Substitutions in a helical minibinder against a Bacillus multidrug efflux regulator

The target is a Bacillus multidrug efflux transporter transcriptional regulatory protein, possibly a single domain of it. Its site is a broad, largely hydrophobic surface of helices, strands and loops, with charged residues scattered among them. Every structure and outcome described here is a computational prediction, not a measurement.

Target sequence: MLDEEEIRIIQTEAEGIGPENVLNASYSKLKKFIESADGFTNNSYGATFSFQPYTSIDEMTYRHIFTPVLTNKQISSITPDMEITTIPKGRYACIAYNFSPEHYFLNLQKLIKYIADRQLTVVSDVYELIIPIHYSPKKQEEYRVEMKIRIAE

Starting binder sequence: MPRSGFDDEELEELLSLLLQAIIELWRRIISRIVNGDDGDSEEIRRDLRMLRRMMRMYMEALREYFGR

Structure prediction before any mutation:
């Protein structure tokens, strides 16, 4: 377990993001979008979902999607769909690994088992963070995944 | 059973591209919020719709990969 500092985030409702049929014809469009992007960024992004004993990805839906806010500047306007909030300071059960589709669900299950084995009291949704390891979004092939959940002290 | 016709290597490439796209969309949204004016509201909403679509594709691709 780790004591974590407060993180400012901008979040919005996920509107039930989970697996569902998608258009395969979007692949070439996606490649063009990435090639046209000019971003150098060290931003990460995340999503939240409820703490449950998941047995399949089919059972998962995100509640909120978010990105950290790394500036202290006053945010001049925000749409009604979005809010500035925090991942609160506190004690967290955490797991971290280099992203691999093969390991995604296994590592979630490890976190769930850790909490159950230690009989920890959960007081938040699970926060999933995707963090680029290298500096160019157009060339990024490596991502670190952090999954963490707040534990009652 | 293959649902999309993608093999494992193609799904991994798709997942990588989706993660890149999601990060770029968030960067654009944050840039508009921090540096934009009142006229950017509809563009932010469009980017959010695209972002949600990319995240659905991400979850679907994970489901397809893990179910193999």
């Amino acid at each position: 377990m780790l004591d974590e500092e407060e993180i400012r985030i901008i979040q919005t409702e996920a509107e039930g993001i989970g697996p569902e049929n998608v258009l395969n014809a979007s692949y070439s469009k996606l490649k063009k979008f990435i090639e046209s992007a000019d971003g150098f960024t060290n931003n990460s992004y995340g999503a939240t979902f409820s703490f449950q004993p998941y047995t399949s990805i089919d059972e998962m839906t995100y509640r909120h999607i978010f990105t950290p806010v790394l500036t202290n500047k006053q945010i001049s306007s925000i749409t009604p769909d979005m809010e500035i909030t925090t991942i609160p300071k506190g004690r967290y059960a955490c797991i971290a690994y280099n992203f691999s589709p093969e390991h995604y669900f296994l590592n979630l299950q490890k976190l769930i088992k850790y909490i159950a084995d230690r009989q920890l009291t959960v007081v938040s949704d699970v926060y999933e963070l995707i963090i680029p390891i290298h500096y160019s979004p157009k060339k990024q092939e490596e991502y670190r995944v952090e999954m963490k959940i707040r534990i009652a002290e | 059973m293959p649902r999309s016709g993608f093999d494992d290597e193609e799904l991994e490439e798709l997942l990588s591209l989706l993660l890149q796209a999601i990060i770029e969309l968030w960067r654009r949204i944050i840039s508009r919020i921090v540096n934009g004016d009142d006229g950017d509201s509809e563009e932010i909403r469009r980017d959010l719709r695209m972002l949600r679509r990319m995240m659905r594709m991400y979850m679907e691709a994970l489901r397809e990969y893990f179910g193999r």

The 68-residue binder has two helices. The first lies against target residues including Tyr27, Phe33 and Tyr45, and the second against Ile65, Tyr62 and Pro101. Each variant is built on and compared with the working design, the best found up to that point.

The M57I, Y65I, F66K variant is predicted to bind far less avidly than the starting design, and has no reliable pose. Binder Met57 only grazes the target, whereas Tyr65 rests on target Pro101 and Glu102, and Phe66 on target Ile57 and Phe105. Removing both rings and placing a charge on a hydrophobic patch may explain the loss.

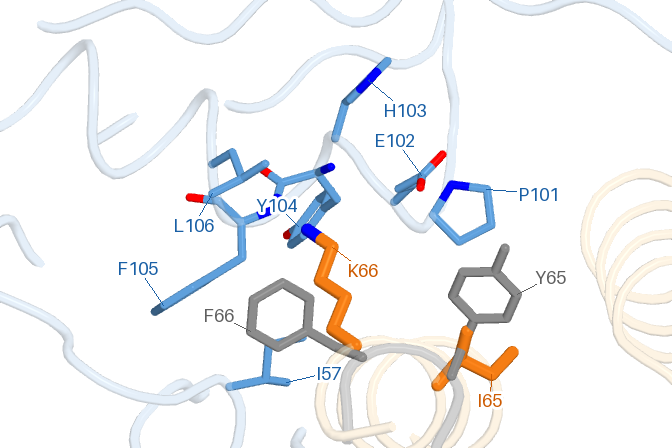
F66K and Y65I, overlaid on the earlier pose near target Ile57, Pro101 and Phe105, with old side chains gray, new ones orange and target residues blue. Dashes in these pictures mark polar contacts in a single prediction; the discussion ignores those that don't recur across predictions.

The predicted binding call for M1P with L19M is a gain, and this variant becomes the working design. Binder position 1 has no stable contact in either form. Met19 keeps the leucine's contacts with target Phe99, Ile130 and Tyr143 but leaves Tyr45, while the second helix picks up target Ala14, Ser26 and Ile57. Flexible methionine may let the binder settle better, although its effect is not separated from the proline's.

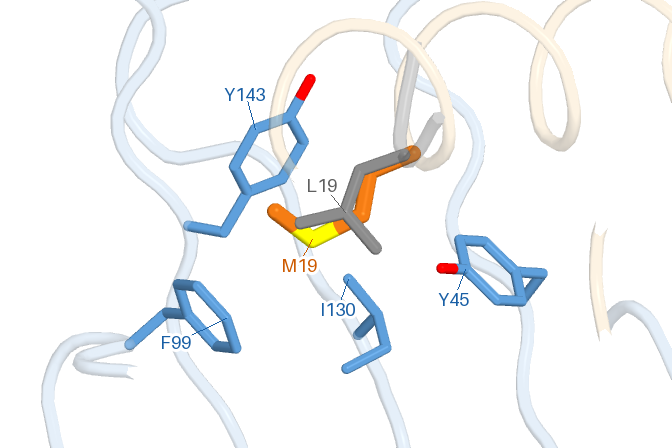
L19M among target Tyr45, Phe99, Ile130 and Tyr143.

For I23Q, M55N and R56A together, predicted affinity is sharply down, with no dependable placement on the target. In the working design, Ile23 lies against target Tyr45, Pro132 and Tyr143, Met55 against target Tyr45, Tyr62 and Ile65, and Arg56 forms a salt bridge with target Glu15. Short, polar asparagine seems poorly suited to the methionine's hydrophobic surroundings, but any of the substitutions could contribute.

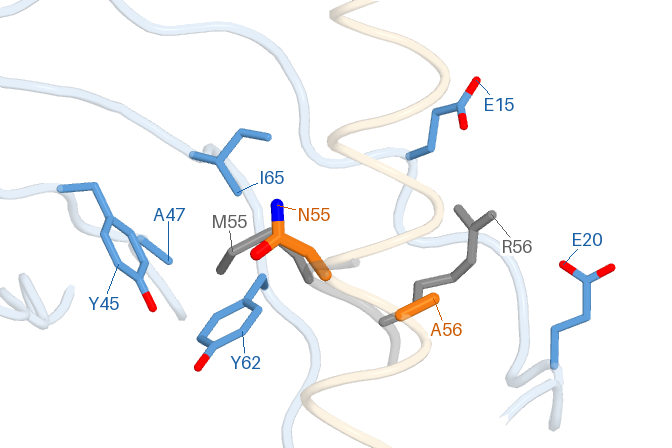
M55N and R56A, overlaid on the earlier pose near target Glu15, Tyr45, Tyr62 and Ile65.

If L62V and R63Y are introduced, the target is expected to find the binder a much looser partner, and no convincing pose emerges. Binder Leu62 sits among target Ile57, Phe99, Pro101 and Tyr104, while Arg63 lies against target Ile57 and Asp58 and hydrogen bonds to the Met60 backbone. Valine may be too short for this pocket, and tyrosine removes a positive charge beside an aspartate.

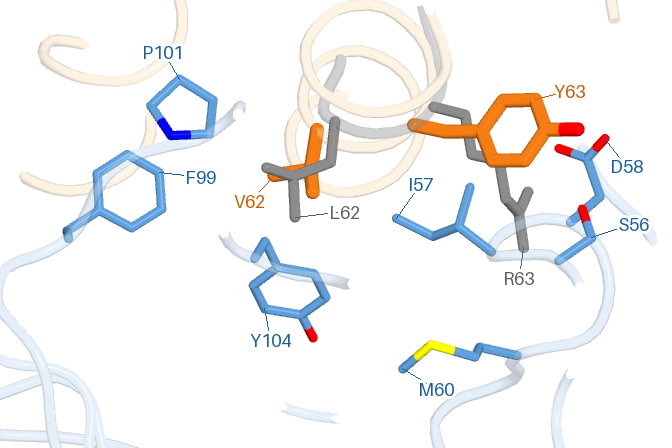
L62V and R63Y, overlaid on the earlier pose near target Asp58, Phe99 and Tyr104.

The E10L, A21R variant is predicted to engage the target much less strongly than the working design. Leu10 packs against target Tyr27, which the glutamate only brushed. Arg21 meets target Ile34 and Ala37 in place of the alanine's Phe33, and binder Leu17 and Leu18 both lose target Leu30. A long, charged side chain at this close approach probably displaces the first helix.

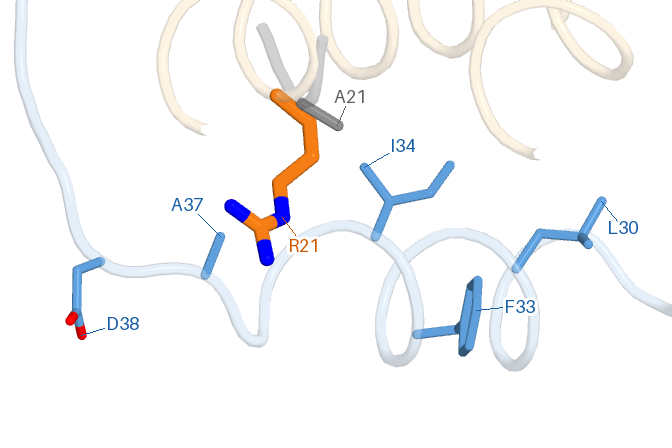
A21R beside target Leu30, Phe33, Ile34 and Ala37.

The R52M, M57D variant is expected to bind about as well as the working design and is not retained. Met52 trades the arginine's hydrogen bonds to target Thr12 and the Glu13 backbone for packing on target Ile17 and Ile65. Asp57 leaves target Val22 and Ser26 and hydrogen bonds to the backbone of Asn24 and Ala25. Losses and gains may offset each other.

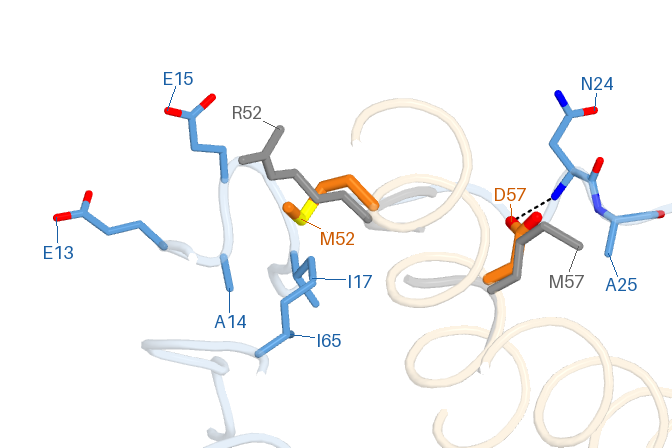
R52M and M57D near target Glu13, Ile17, Asn24 and Ala25.

The computed call for L18W, N35Q and M59I is a loss. Trp18 keeps target Leu30 and adds Leu23, position 35 loses a marginal contact with target Lys73, and Ile59 keeps target Tyr62 but not Ile57. Binder Glu13 and Leu17 both lose target Lys31, suggesting that the bulky tryptophan shifts their helix.

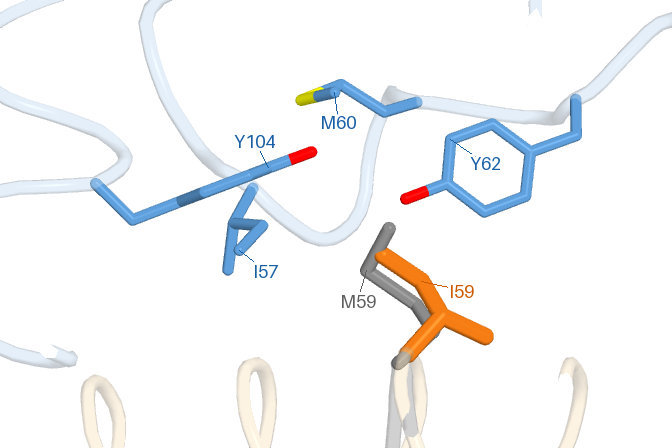
M59I near target Ile57, Met60 and Tyr62.

With I33H and E60K, predicted affinity falls steeply. His33 retains the isoleucine's contacts with target Ile75 and Ile78 but loses Met82. Lys60 adds target Glu20 and Asn21 to the existing Leu23 contact. Since the lysine gains contacts, a polar imidazole in a hydrophobic cluster is the more plausible cause, though this is not tested alone.

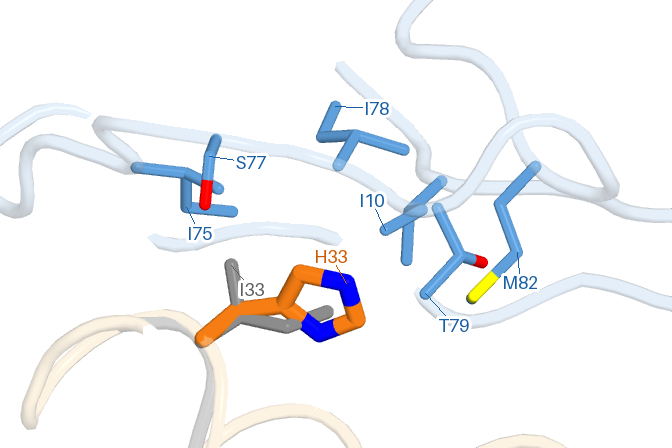
I33H among target Ile75, Ile78 and Met82.

Introducing E24P, M55F and Y65T is expected to make the binder a far looser partner. Pro24 keeps target Ala37 but loses Phe33, and Thr65 keeps target Pro101 but loses Glu102. Phe55 touches the same residues as the methionine, yet binder Trp26 loses target Tyr45. Proline probably distorts the first helix, and the rigid phenyl ring may crowd its neighbors.

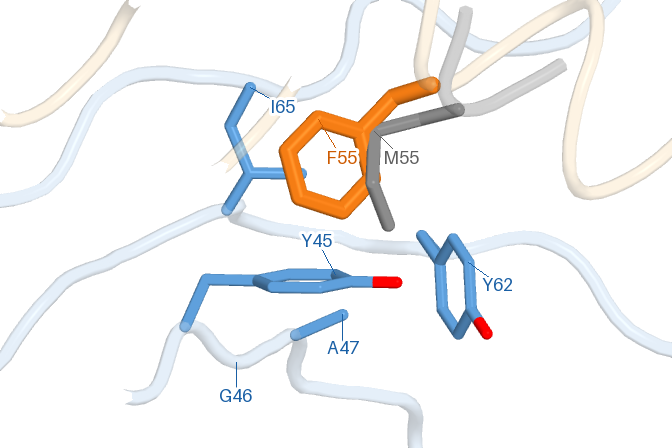
M55F beside target Tyr45, Tyr62 and Ile65.

The E10W, R56H variant engages the target about as strongly as the working design in the prediction, and is set aside. Trp10 reaches target Leu23 and Tyr27. His56 replaces the salt bridge to target Glu15 with packing on Ile17 and Gly18 and a hydrogen bond to the Gly18 backbone. That salt bridge therefore appears replaceable, and extra contacts need not bring a gain.

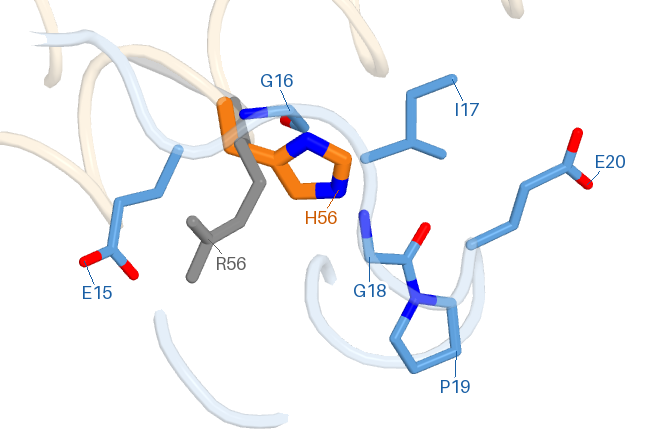
R56H along target Glu15, Ile17 and Gly18.

The S4Q, R27Y, L62Y variant is predicted to bind far less avidly, and cannot be placed with confidence. Binder Ser4 originally touches target Leu23, and Arg27 target Thr41. Tyrosine may overfill the pocket that holds binder Leu62. Both larger and smaller replacements for this leucine accompany large losses, although always alongside other substitutions.

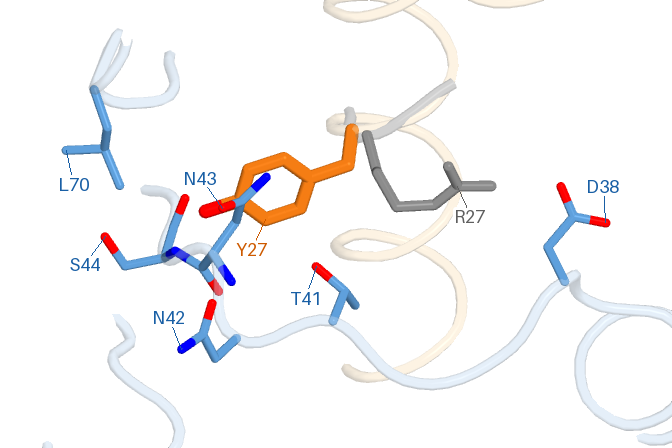
R27Y, overlaid on the earlier pose near target Asp38, Thr41 and Asn43.

The predicted call for E10Q, L14K and R27W is a large loss, again without a reliable pose. Binder Leu14 normally packs on target Tyr27, so lysine brings a charge to a nonpolar contact near target Lys31. Tryptophan may also be too bulky beside target Thr41. Gln10 seems less likely to matter, given how little the glutamate touches.

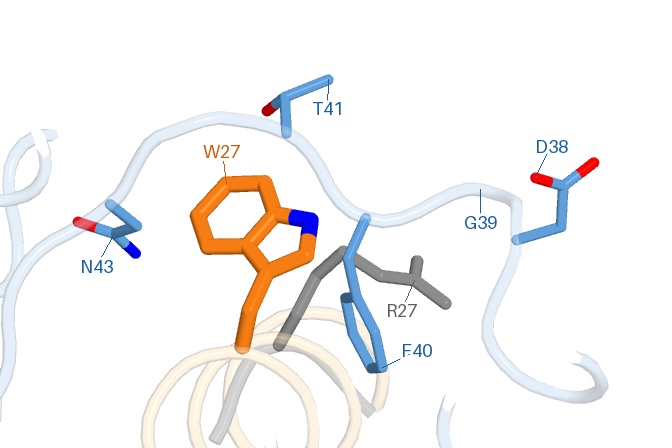
R27W near target Asp38, Phe40 and Thr41.

For E13D, R27E and M59Q, predicted affinity is essentially flat, and the working design stands. The shorter Asp13 loses the hydrogen bond to target Tyr27 and the salt bridge to target Lys31. Glu27 still touches target Thr41, and Gln59 keeps target Tyr62 but loses Ile57. Neither the polar bonds of binder Glu13 nor a positive charge at binder position 27 appears essential.

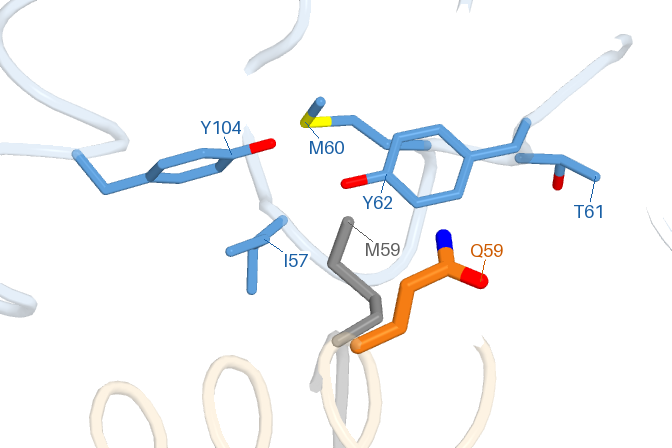
M59Q near target Ile57, Met60 and Tyr62.

If E13Q, L14M and R63E are combined, the target is expected to find a much looser partner, with no credible pose. The first two alter binder residues that meet target Tyr27, but are chemically mild. Glu63 instead puts a negative charge where arginine lay against target Asp58, making repulsion the likeliest explanation.

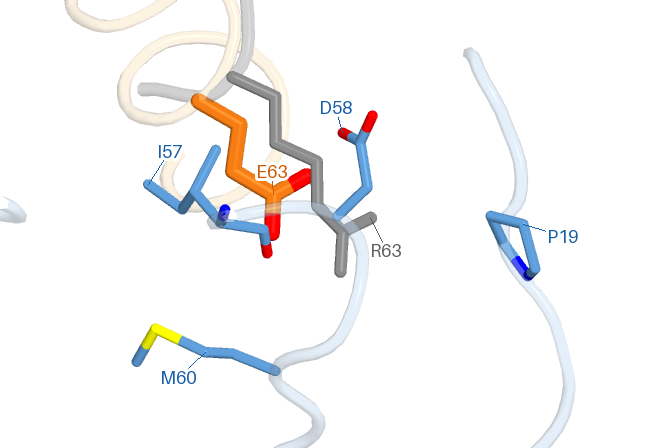
R63E, overlaid on the earlier pose near target Ile57, Asp58 and Met60.

The L18M, R52K variant is modelled to engage the target as strongly as the working design, and is not carried forward. Met18 preserves the contact with target Leu30. Lys52 lies against target Thr12 and Glu15 without the arginine's hydrogen bonds, further suggesting that those bonds are dispensable.

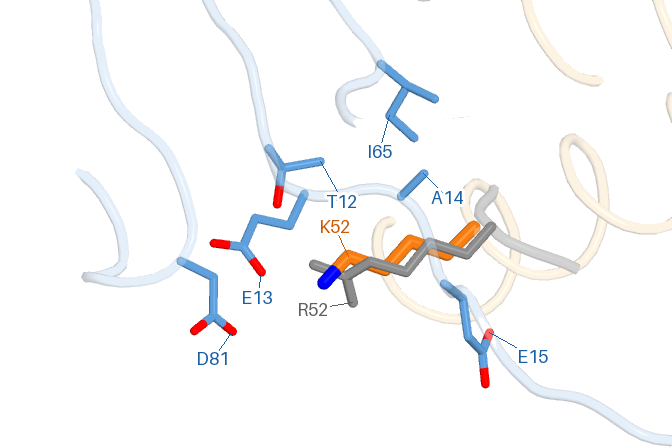
R52K near target Thr12, Glu13 and Glu15.

The S16Y, I23Q, R63K variant is predicted to bind more avidly and becomes the working design. Tyr16 packs on target Phe99 and Tyr143, where serine barely reached the surface. Gln23 gives up target Pro132 but keeps Tyr45, and hydrogen bonds to target Tyr143 and the backbone of Thr41 and Asn43. Lys63 preserves the arginine's charge and contacts. The added ring and hydrogen bonds plausibly share the gain. Because I23Q is accommodated here, the earlier loss more likely reflects its companions, M55N and R56A.

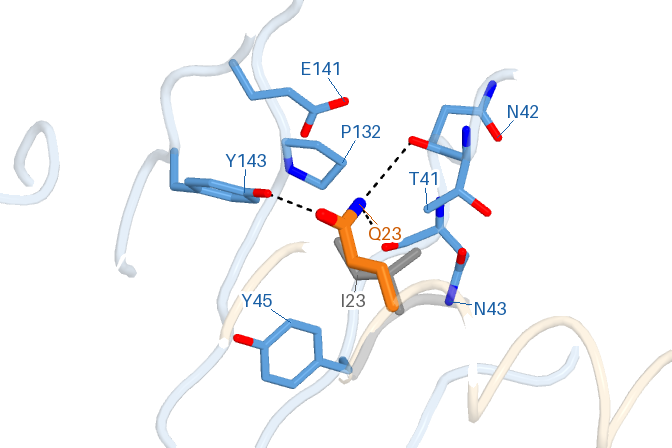
I23Q among target Thr41, Asn43, Tyr45 and Tyr143.

This variant is the best overall, carrying M1P, S16Y, L19M, I23Q and R63K. It is predicted to bind far better than the starting design, with a confidently modelled interface.

Final binder sequence: PPRSGFDDEELEELLYLLMQAIQELWRRIISRIVNGDDGDSEEIRRDLRMLRRMMRMYMEALKEYFGR

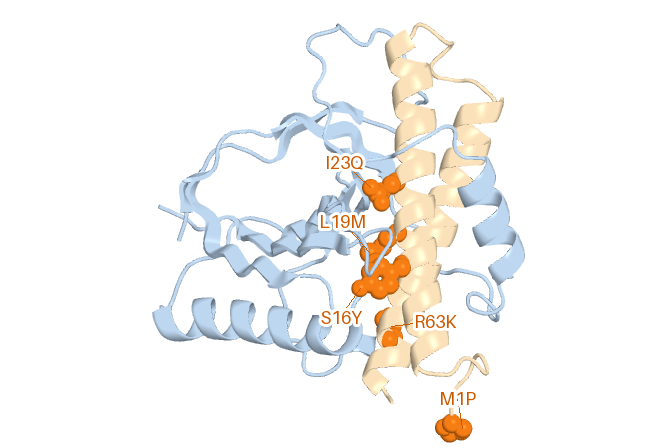
The final complex, with the target pale blue, the binder pale orange and side chains that differ from the start as orange spheres.

The predictions favor a binder that covers the target's hydrophobic patches with closely fitting side chains. On the binder's first helix, these are Leu14 and Leu17 at target Tyr27, leucine or methionine at 18, a small residue at 21, Trp26 at target Tyr45 and Ile65, and Ile33 at target Met82. Binder Tyr16 and Met19 suit target Phe99 and Tyr143, and Gln23 supplies hydrogen bonds nearby. On the second helix, the predictions favor Met55, Leu62, aromatic rings at 65 and 66, and a positive charge at 63 facing target Asp58. Binder positions 10, 52, 56 and 57 appear more permissive.

The models disfavor polar or charged groups in the hydrophobic patches, extra bulk at binder positions 18, 21, 27, 55 and 62, proline within the first helix, and an acid at 63. Because every variant combines substitutions, these preferences for individual positions remain inferences.